Side-chain swaps in a minibinder against the CapF C-terminal domain

A site that mixes aromatic rings, charges of both signs and exposed backbone poses an awkward chemical problem: a binder has to cover the greasy parts while finding partners for the polar groups it takes away from water. The target here, a bacterial capsular polysaccharide assembling protein CapF C-terminal domain-containing protein, presents such a surface. All structures and effects on binding described here are computed, and none comes from an experiment.

Target sequence: MELNLPDDSTIYRRIERDSDKRGSIVSIVDHPIQNVSLIESNPGSHRSNHYHHKDFHFMYVLEGEIDYFFKPLDSENVSYFKVKQGETILSPPKEIHSCYFPVSTLLIVSSGFPRDQKTYEADTQRVEFINDSNVKDMIRKYGFN

Starting binder: DKEKEKQEAYINRLFNNAKEAIAEGDPNAAEQNAKLLERQLARVRKKAAEEGMTPLTEFLEKFLVESISYLKEAIRELREAQAQ

Predicted complex (target, then binder):
Amino acid sequence: MELNLPDDSTIYRRIERDSDKRGSIVSIVDHPIQNVSLIESNPGSHRSNHYHHKDFHFMYVLEGEIDYFFKPLDSENVSYFKVKQGETILSPPKEIHSCYFPVSTLLIVSSGFPRDQKTYEADTQRVEFINDSNVKDMIRKYGFN
Amino acid sequence: DKEKEKQEAYINRLFNNAKEAIAEGDPNAAEQNAKLLERQLARVRKKAAEEGMTPLTEFLEKFLVESISYLKEAIRELREAQAQ
Repeated sequence: MELNLPDDSTIYRRIERDSDKRGSIVSIVDHPIQNVSLIESNPGSHRSNHYHHKDFHFMYVLEGEIDYFFKPLDSENVSYFKVKQGETILSPPKEIHSCYFPVSTLLIVSSGFPRDQKTYEADTQRVEFINDSNVKDMIRKYGFN
Repeated sequence: DKEKEKQEAYINRLFNNAKEAIAEGDPNAAEQNAKLLERQLARVRKKAAEEGMTPLTEFLEKFLVESISYLKEAIRELREAQAQ
């Protein structure tokens, strides 16, 4: 099992596997994790705007979509993915990232660390990045060039 | 070493994601992955300028240039076909 995660955010596209008359199996995460959470986000909401020192998150989009922005700690080179239903975005450690939810969105989030408040806050550094005042401009600049 | 393996894996994933987006008829998704490949090319060139060109860096640069060129042409063709 390859345990090395990439240093940059990565989309894993849904791949149908083990299909037969009974249906199919889709693997969401094949990496060691300690927590799975269901996170519901309302239209127009923001999450993340931070980086993790050591933790990583696989965020599978069960419903909705994410306007996902990320950049290195030491650069203003912003990158963007529209994460679609059925895709998973990996947020690796030490990368600034932000999630904007243009529609009601339901995520299955698999985390390397437990999700208790003490562990989460000890590993999380908040960063101002994407907010209501800049999100439309950021989508225009990086999303639809 | 592990850093180079991670970079190669990310580059390959971006390229494969772009090819799959083209196959699905989604030129915008393909273009987003191609733009990130361009940023990877810029990173490779910056590292070569700072630390010198190596055989691996030379290989990555060539792969990135060729992959980006291929994707841009494929995206252009896909958009032309969809406009008809």

The binder is a helical protein of 84 residues. In the starting model, its first helix runs along the target from Leu5 to Arg13, while its second lies over target Phe70, Ser79, Tyr80 and Phe81. Each mutant is compared with the parent, meaning the best design up to that point, and all swaps are in the binder.

Y10H, in the first helix, is predicted to be harmless. The tyrosine rests against target Asp8 and Thr10 and hydrogen bonds to the backbone of Ser9, whereas histidine touches Pro6 and Thr10 and bonds to Asp8. One polar ring seems able to stand in for another, and the parent stays.

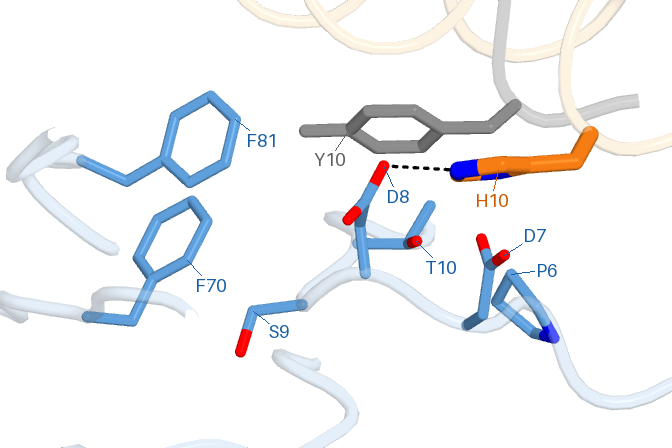
Y10H, with the old side chain in gray, the new one in orange and target residues, including Pro6, Asp8, Ser9 and Thr10, in blue. Dashes in these pictures mark polar contacts in a single prediction; the discussion ignores those that don't recur across predictions.

The prediction for R13W, one turn along, is that it is harmful. Binder Arg13 lies across target Thr10 and Tyr12, and with tryptophan there the binder cannot be placed reliably. A rigid indole may fit poorly where a flexible chain lies against the strand.

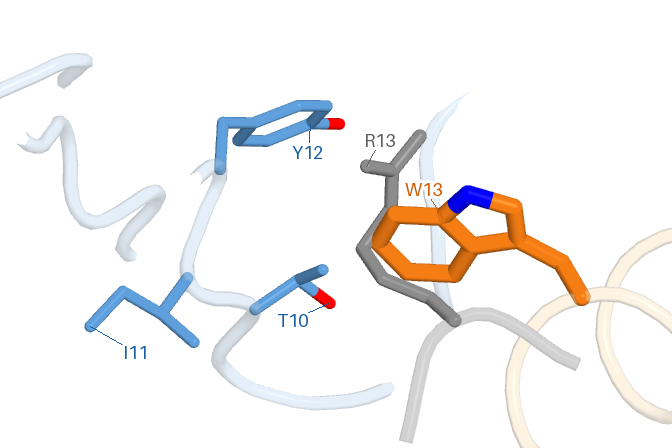
R13W beside target Thr10, Ile11 and Tyr12.

K6I, E20Q and A29Q together are predicted to be helpful. In the first helix, Ile6 gives up the lysine's salt bridge to target Asp7 but spreads over Asn4, Leu5 and Pro6, while Gln20 stays against target Arg13 without the glutamate's salt bridge. In the second helix, Ala29 only grazes target Lys84, whereas Gln29 hydrogen bonds to the backbone of Lys82. The added packing and backbone bonding plausibly outweigh the lost ion pairs, though no single swap can take the credit. This mutant becomes the parent.

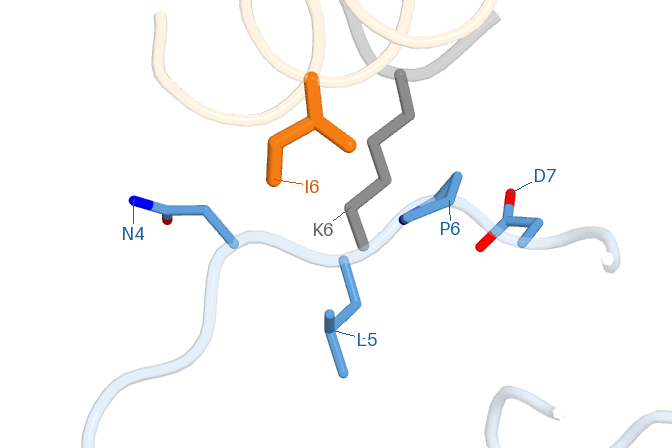
K6I with target Asn4, Leu5, Pro6 and Asp7.

Q32L, in the second helix, is predicted to be very harmful. The glutamine does two jobs, lying against target Tyr80 and Phe81 while hydrogen bonding to the backbone of Tyr142. The mutant gives no trustworthy complex, perhaps because leucine offers nonpolar surface but cannot make that bond.

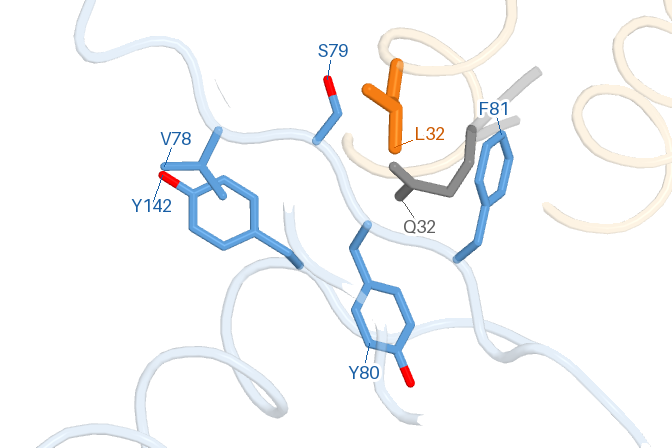
Q32L among target Ser79, Tyr80, Phe81 and Tyr142.

One turn earlier, N28L comes out as harmful in the prediction. Binder Asn28 sits against target Gly143 and Phe144 and bonds to the glycine's backbone. With leucine the docking is uncertain, so a preference for a small polar group near the target's C-terminus is only an inference.

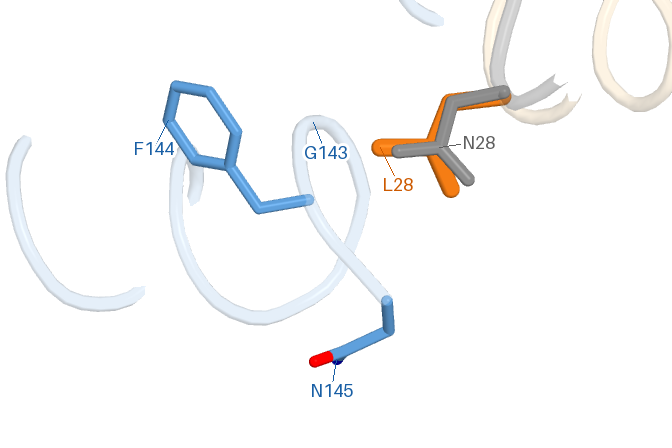
N28L next to target Gly143, Phe144 and Asn145.

N33Q lengthens a second-helix side chain by one methylene and is predicted to be helpful. Both amides touch target Phe81, so the direct contact does not explain the gain. Nearby, binder Gln29 picks up a hydrogen bond to the backbone of target Tyr80, and binder Gln40 one to target Asp7, while the first helix loses some packing. The second helix may simply settle better. Gln33 is carried forward.

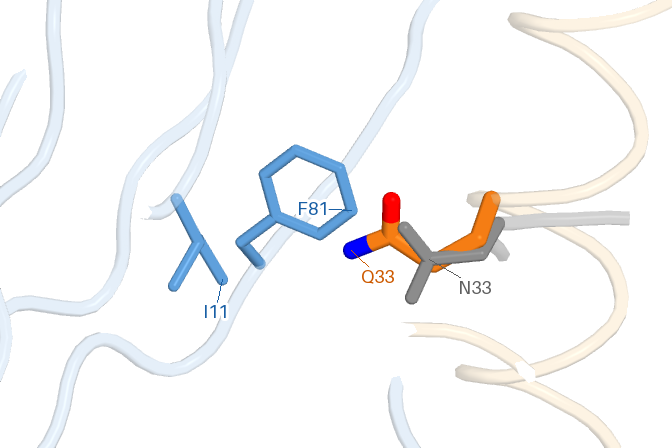
N33Q with target Ile11 and Phe81.

Q20E, which restores the starting residue, is predicted to be harmless. Glutamate regains its salt bridge to target Arg13, and binder Glu24 forms one too, but binder Gln29 loses its bond to target Tyr80. The extra ion pairs bring no net gain, so the parent keeps Gln20.

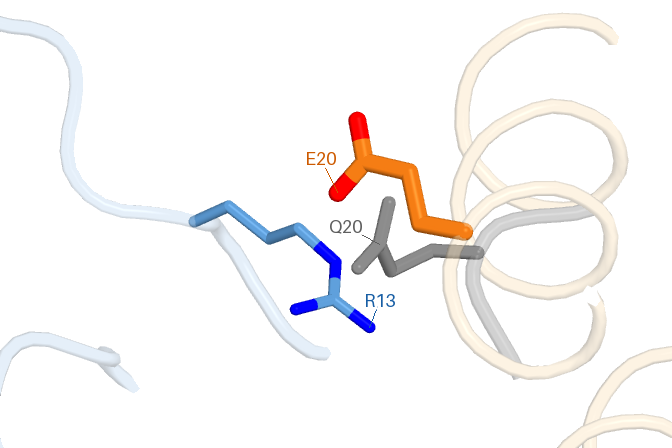
Q20E and target Arg13.

For E31N, in the second helix, the predicted effect is neutral. The glutamate has no lasting contact with the target, while asparagine reaches the backbone of the target's last residue, Asn145. Binder Gln32 also gains a bond to target Tyr142, but binder Gln29 and Gln40 lose theirs to target Tyr80 and Asp7. It looks like an even trade, and the parent is unchanged.

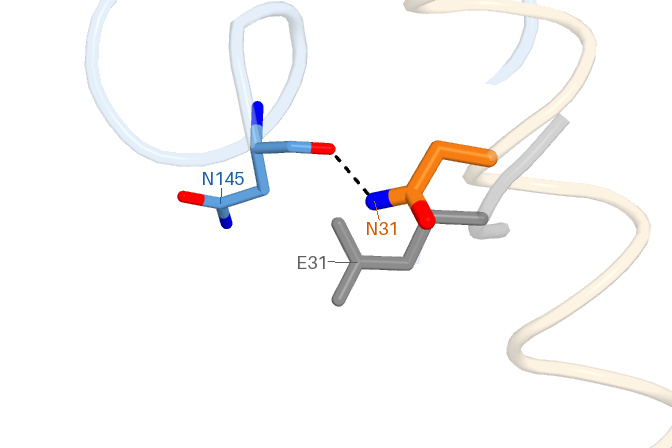
E31N and target Asn145.

The combination of Q20E, A23K and S67T is predicted to be harmless. Position 20 stays against target Arg13, and neither position 23 in the first helix nor 67 in the third engages the target before or after. With two swaps making no contact and the other neutral alone, little change makes sense. None is kept.

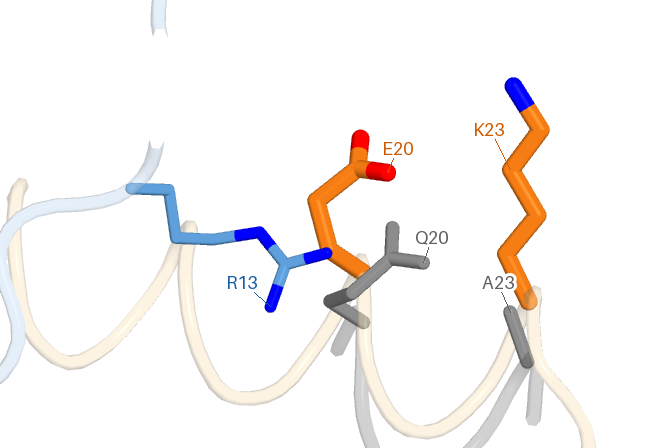
Q20E and A23K, shown with target Arg13.

A21D, in the first helix, is predicted to be a helpful swap. Alanine makes no steady contact, but aspartate forms a salt bridge with target Arg13. The backbone of binder Asn17 also gains a hydrogen bond to that arginine, and binder Gln29 bonds to the backbone of target Lys82. Since an acid at position 20 brings no gain, the placement of the charge seems to matter more than its mere presence. Asp21 joins the parent.

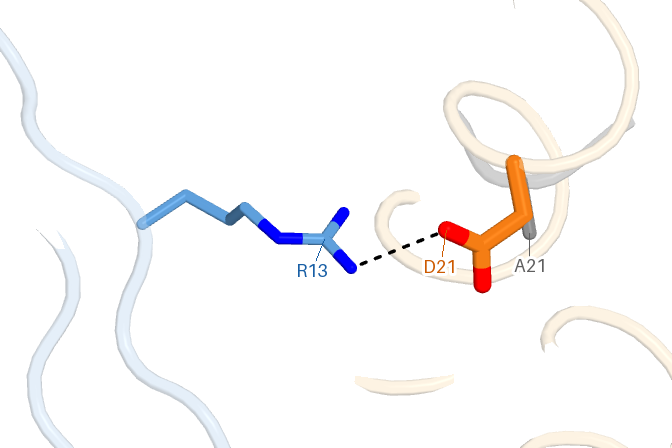
A21D and target Arg13.

R43Y, far along the second helix, is predicted to be severely harmful. The arginine forms salt bridges with both target Asp7 and Asp8, whereas tyrosine finds no stable contact at all. This acidic loop probably rewards a long, positively charged side chain, for which a neutral ring is a poor substitute.

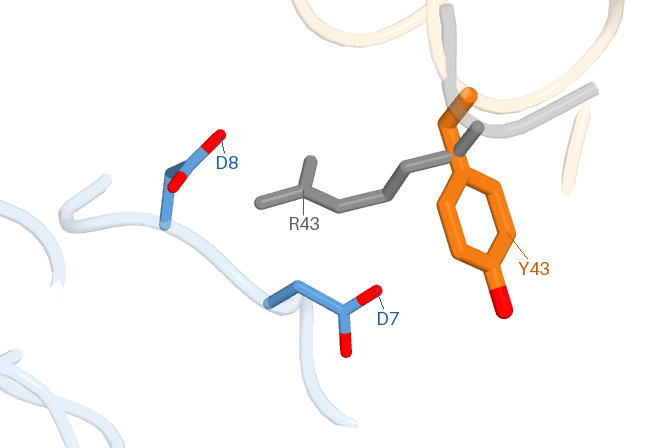
R43Y with target Asp7 and Asp8.

E31N, now made on the parent carrying Asp21, is predicted to be helpful. Asn31 again replaces an idle glutamate and bonds to the backbone of target Asn145. This time binder Lys35 switches from target Val78 to Asn145 and binder Asp26 pairs with target Lys84, although binder Gln32 loses a bond to the backbone of target Tyr80. A swap's value apparently depends on how its neighbours respond. This mutant is the new parent.

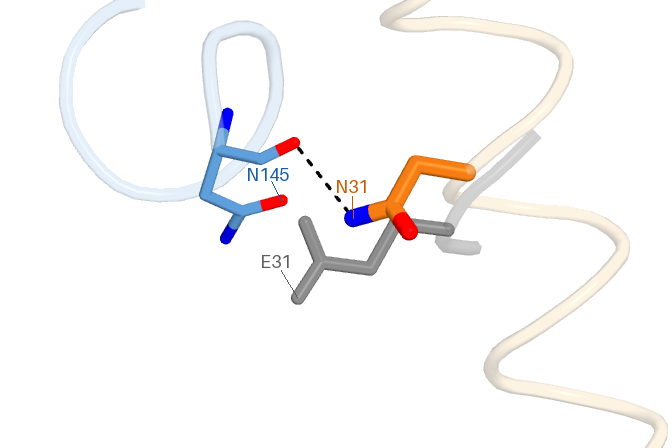
E31N in the Asp21 background, with target Asn145.

The prediction rates N28D as harmless. Aspartate lies against target Phe144 just as asparagine does in this parent, and nothing else changes. Taken with the leucine mutant, this suggests that small size and polarity count for more here than charge. Asn28 stays.

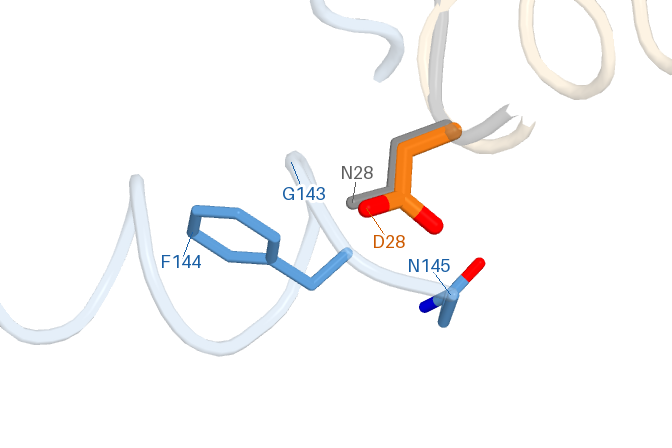
N28D next to target Gly143, Phe144 and Asn145.

R39Y, in the second helix, is predicted to be very harmful. The arginine ties together separate stretches of the target, with a salt bridge to Asp8 and hydrogen bonds to Ser79 and the backbone of Asn77. Tyrosine only brushes Asp8, and the binder shifts, losing contacts with target Lys84, Phe144 and Asn145. The ring probably cannot fit in a way that preserves those polar links.

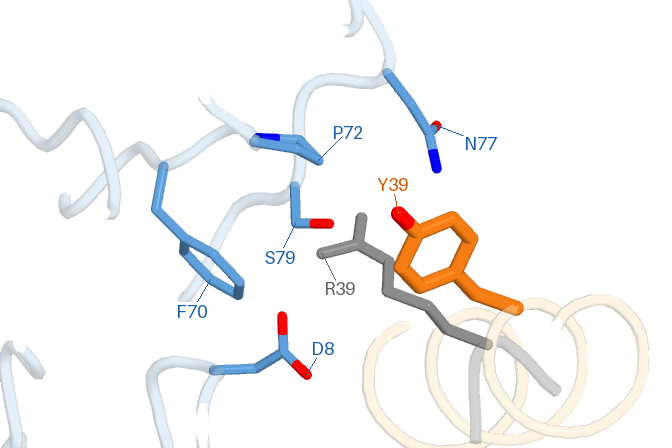
R39Y among target Asp8, Phe70, Pro72, Asn77 and Ser79.

Made together, Y10D, R13L and Q32M are predicted to be harmful. Binder Asp10 still touches target Pro6, and binder Leu13 still covers target Thr10 and Tyr12. Met32 lies on target Ser79 and Phe81 but lacks the glutamine's hydrogen bonds to Tyr142 and Asn145. That loss is a reasonable suspect given Q32L, but the three effects cannot be separated.

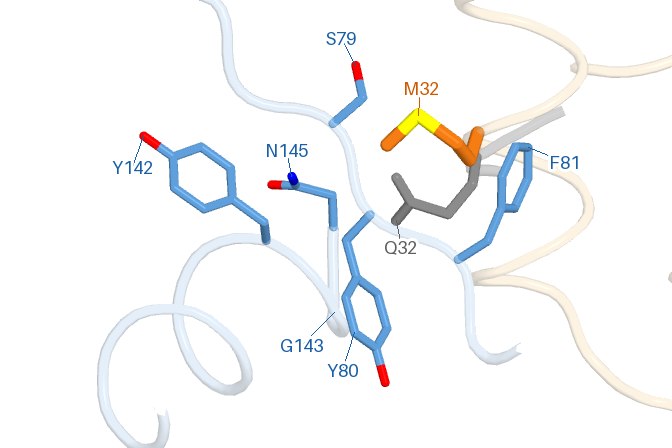
Q32M with target residues including Ser79, Phe81, Tyr142 and Asn145.

N17W, in the first helix, is strongly harmful according to the prediction. Binder Asn17 hydrogen bonds to the backbone of target Ile11, and its own backbone bonds to target Arg13. No dependable binding mode emerges with tryptophan, likely because the helix passes too close to the strand to admit a large ring.

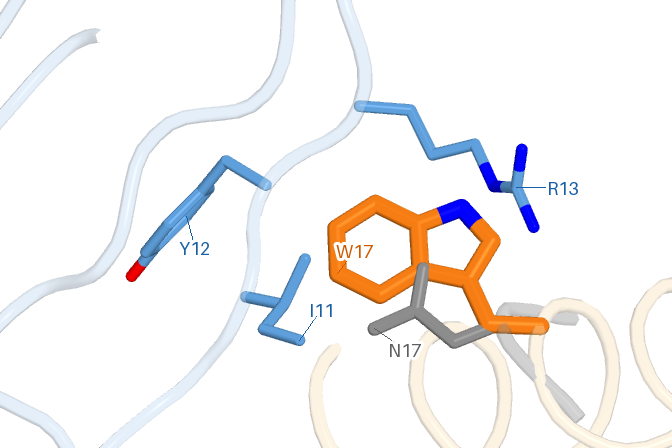
N17W beside target Ile11, Tyr12 and Arg13.

R39H is predicted to be harmless. Histidine replaces the arginine's wider network with packing and a hydrogen bond to target Asp8. Binder Arg43 loses its salt bridge to that aspartate, while binder Tyr10 and Gln40 gain bonds to target Thr10 and Asp7. Set beside the tyrosine mutant, this suggests that position 39 can accept a smaller ring as long as a polar link to Asp8 survives. The parent keeps Arg39.

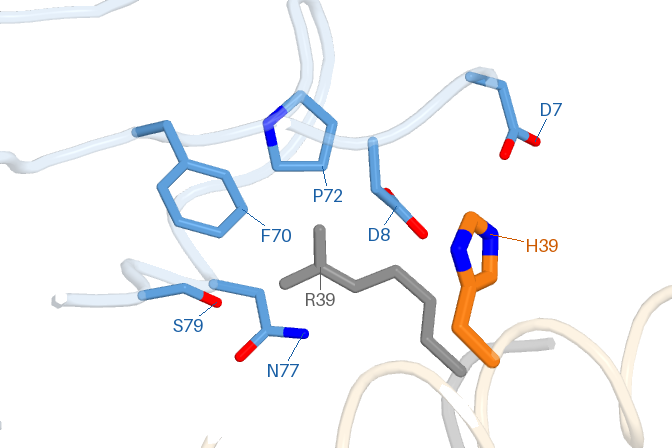
R39H among target Asp7, Asp8, Phe70, Pro72, Asn77 and Ser79.

The best design overall carries K6I, E20Q, A21D, A29Q, E31N and N33Q. It is predicted to bind far better than the start, and its interface is modelled with confidence.

Final sequence: DKEKEIQEAYINRLFNNAKQDIAEGDPNQANQQAKLLERQLARVRKKAAEEGMTPLTEFLEKFLVESISYLKEAIRELREAQAQ

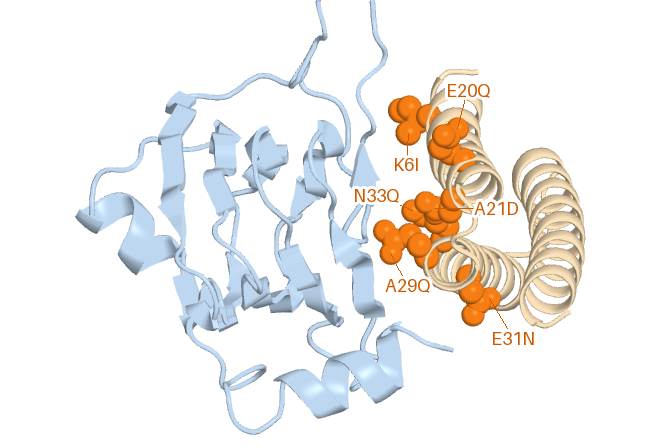
The final complex, with the target in pale blue, the binder in pale orange and side chains that differ from the start as orange spheres.

For this target, the predictions favor a largely polar interface around a small nonpolar patch, where binder Leu36 covers target Phe70 and Phe81, and binder Gln29, Gln32 and Gln33 gather on Phe81. Amides suit the target's exposed backbone, with asparagine at binder positions 17 and 31 and glutamine at 29 and 32. Position 28 does well with a small polar residue, either asparagine or aspartate.

The favored charges are an aspartate at binder position 21 facing target Arg13 and an arginine at 43 facing target Asp7 and Asp8, with arginine or histidine at 39. Positions 10 and 20 tolerate conservative swaps. The changes to avoid, by these predictions, are tryptophan at 13 or 17, tyrosine at 39 or 43, and leucine in place of the amides at 28 and 32, even though both sit against aromatic rings of the target.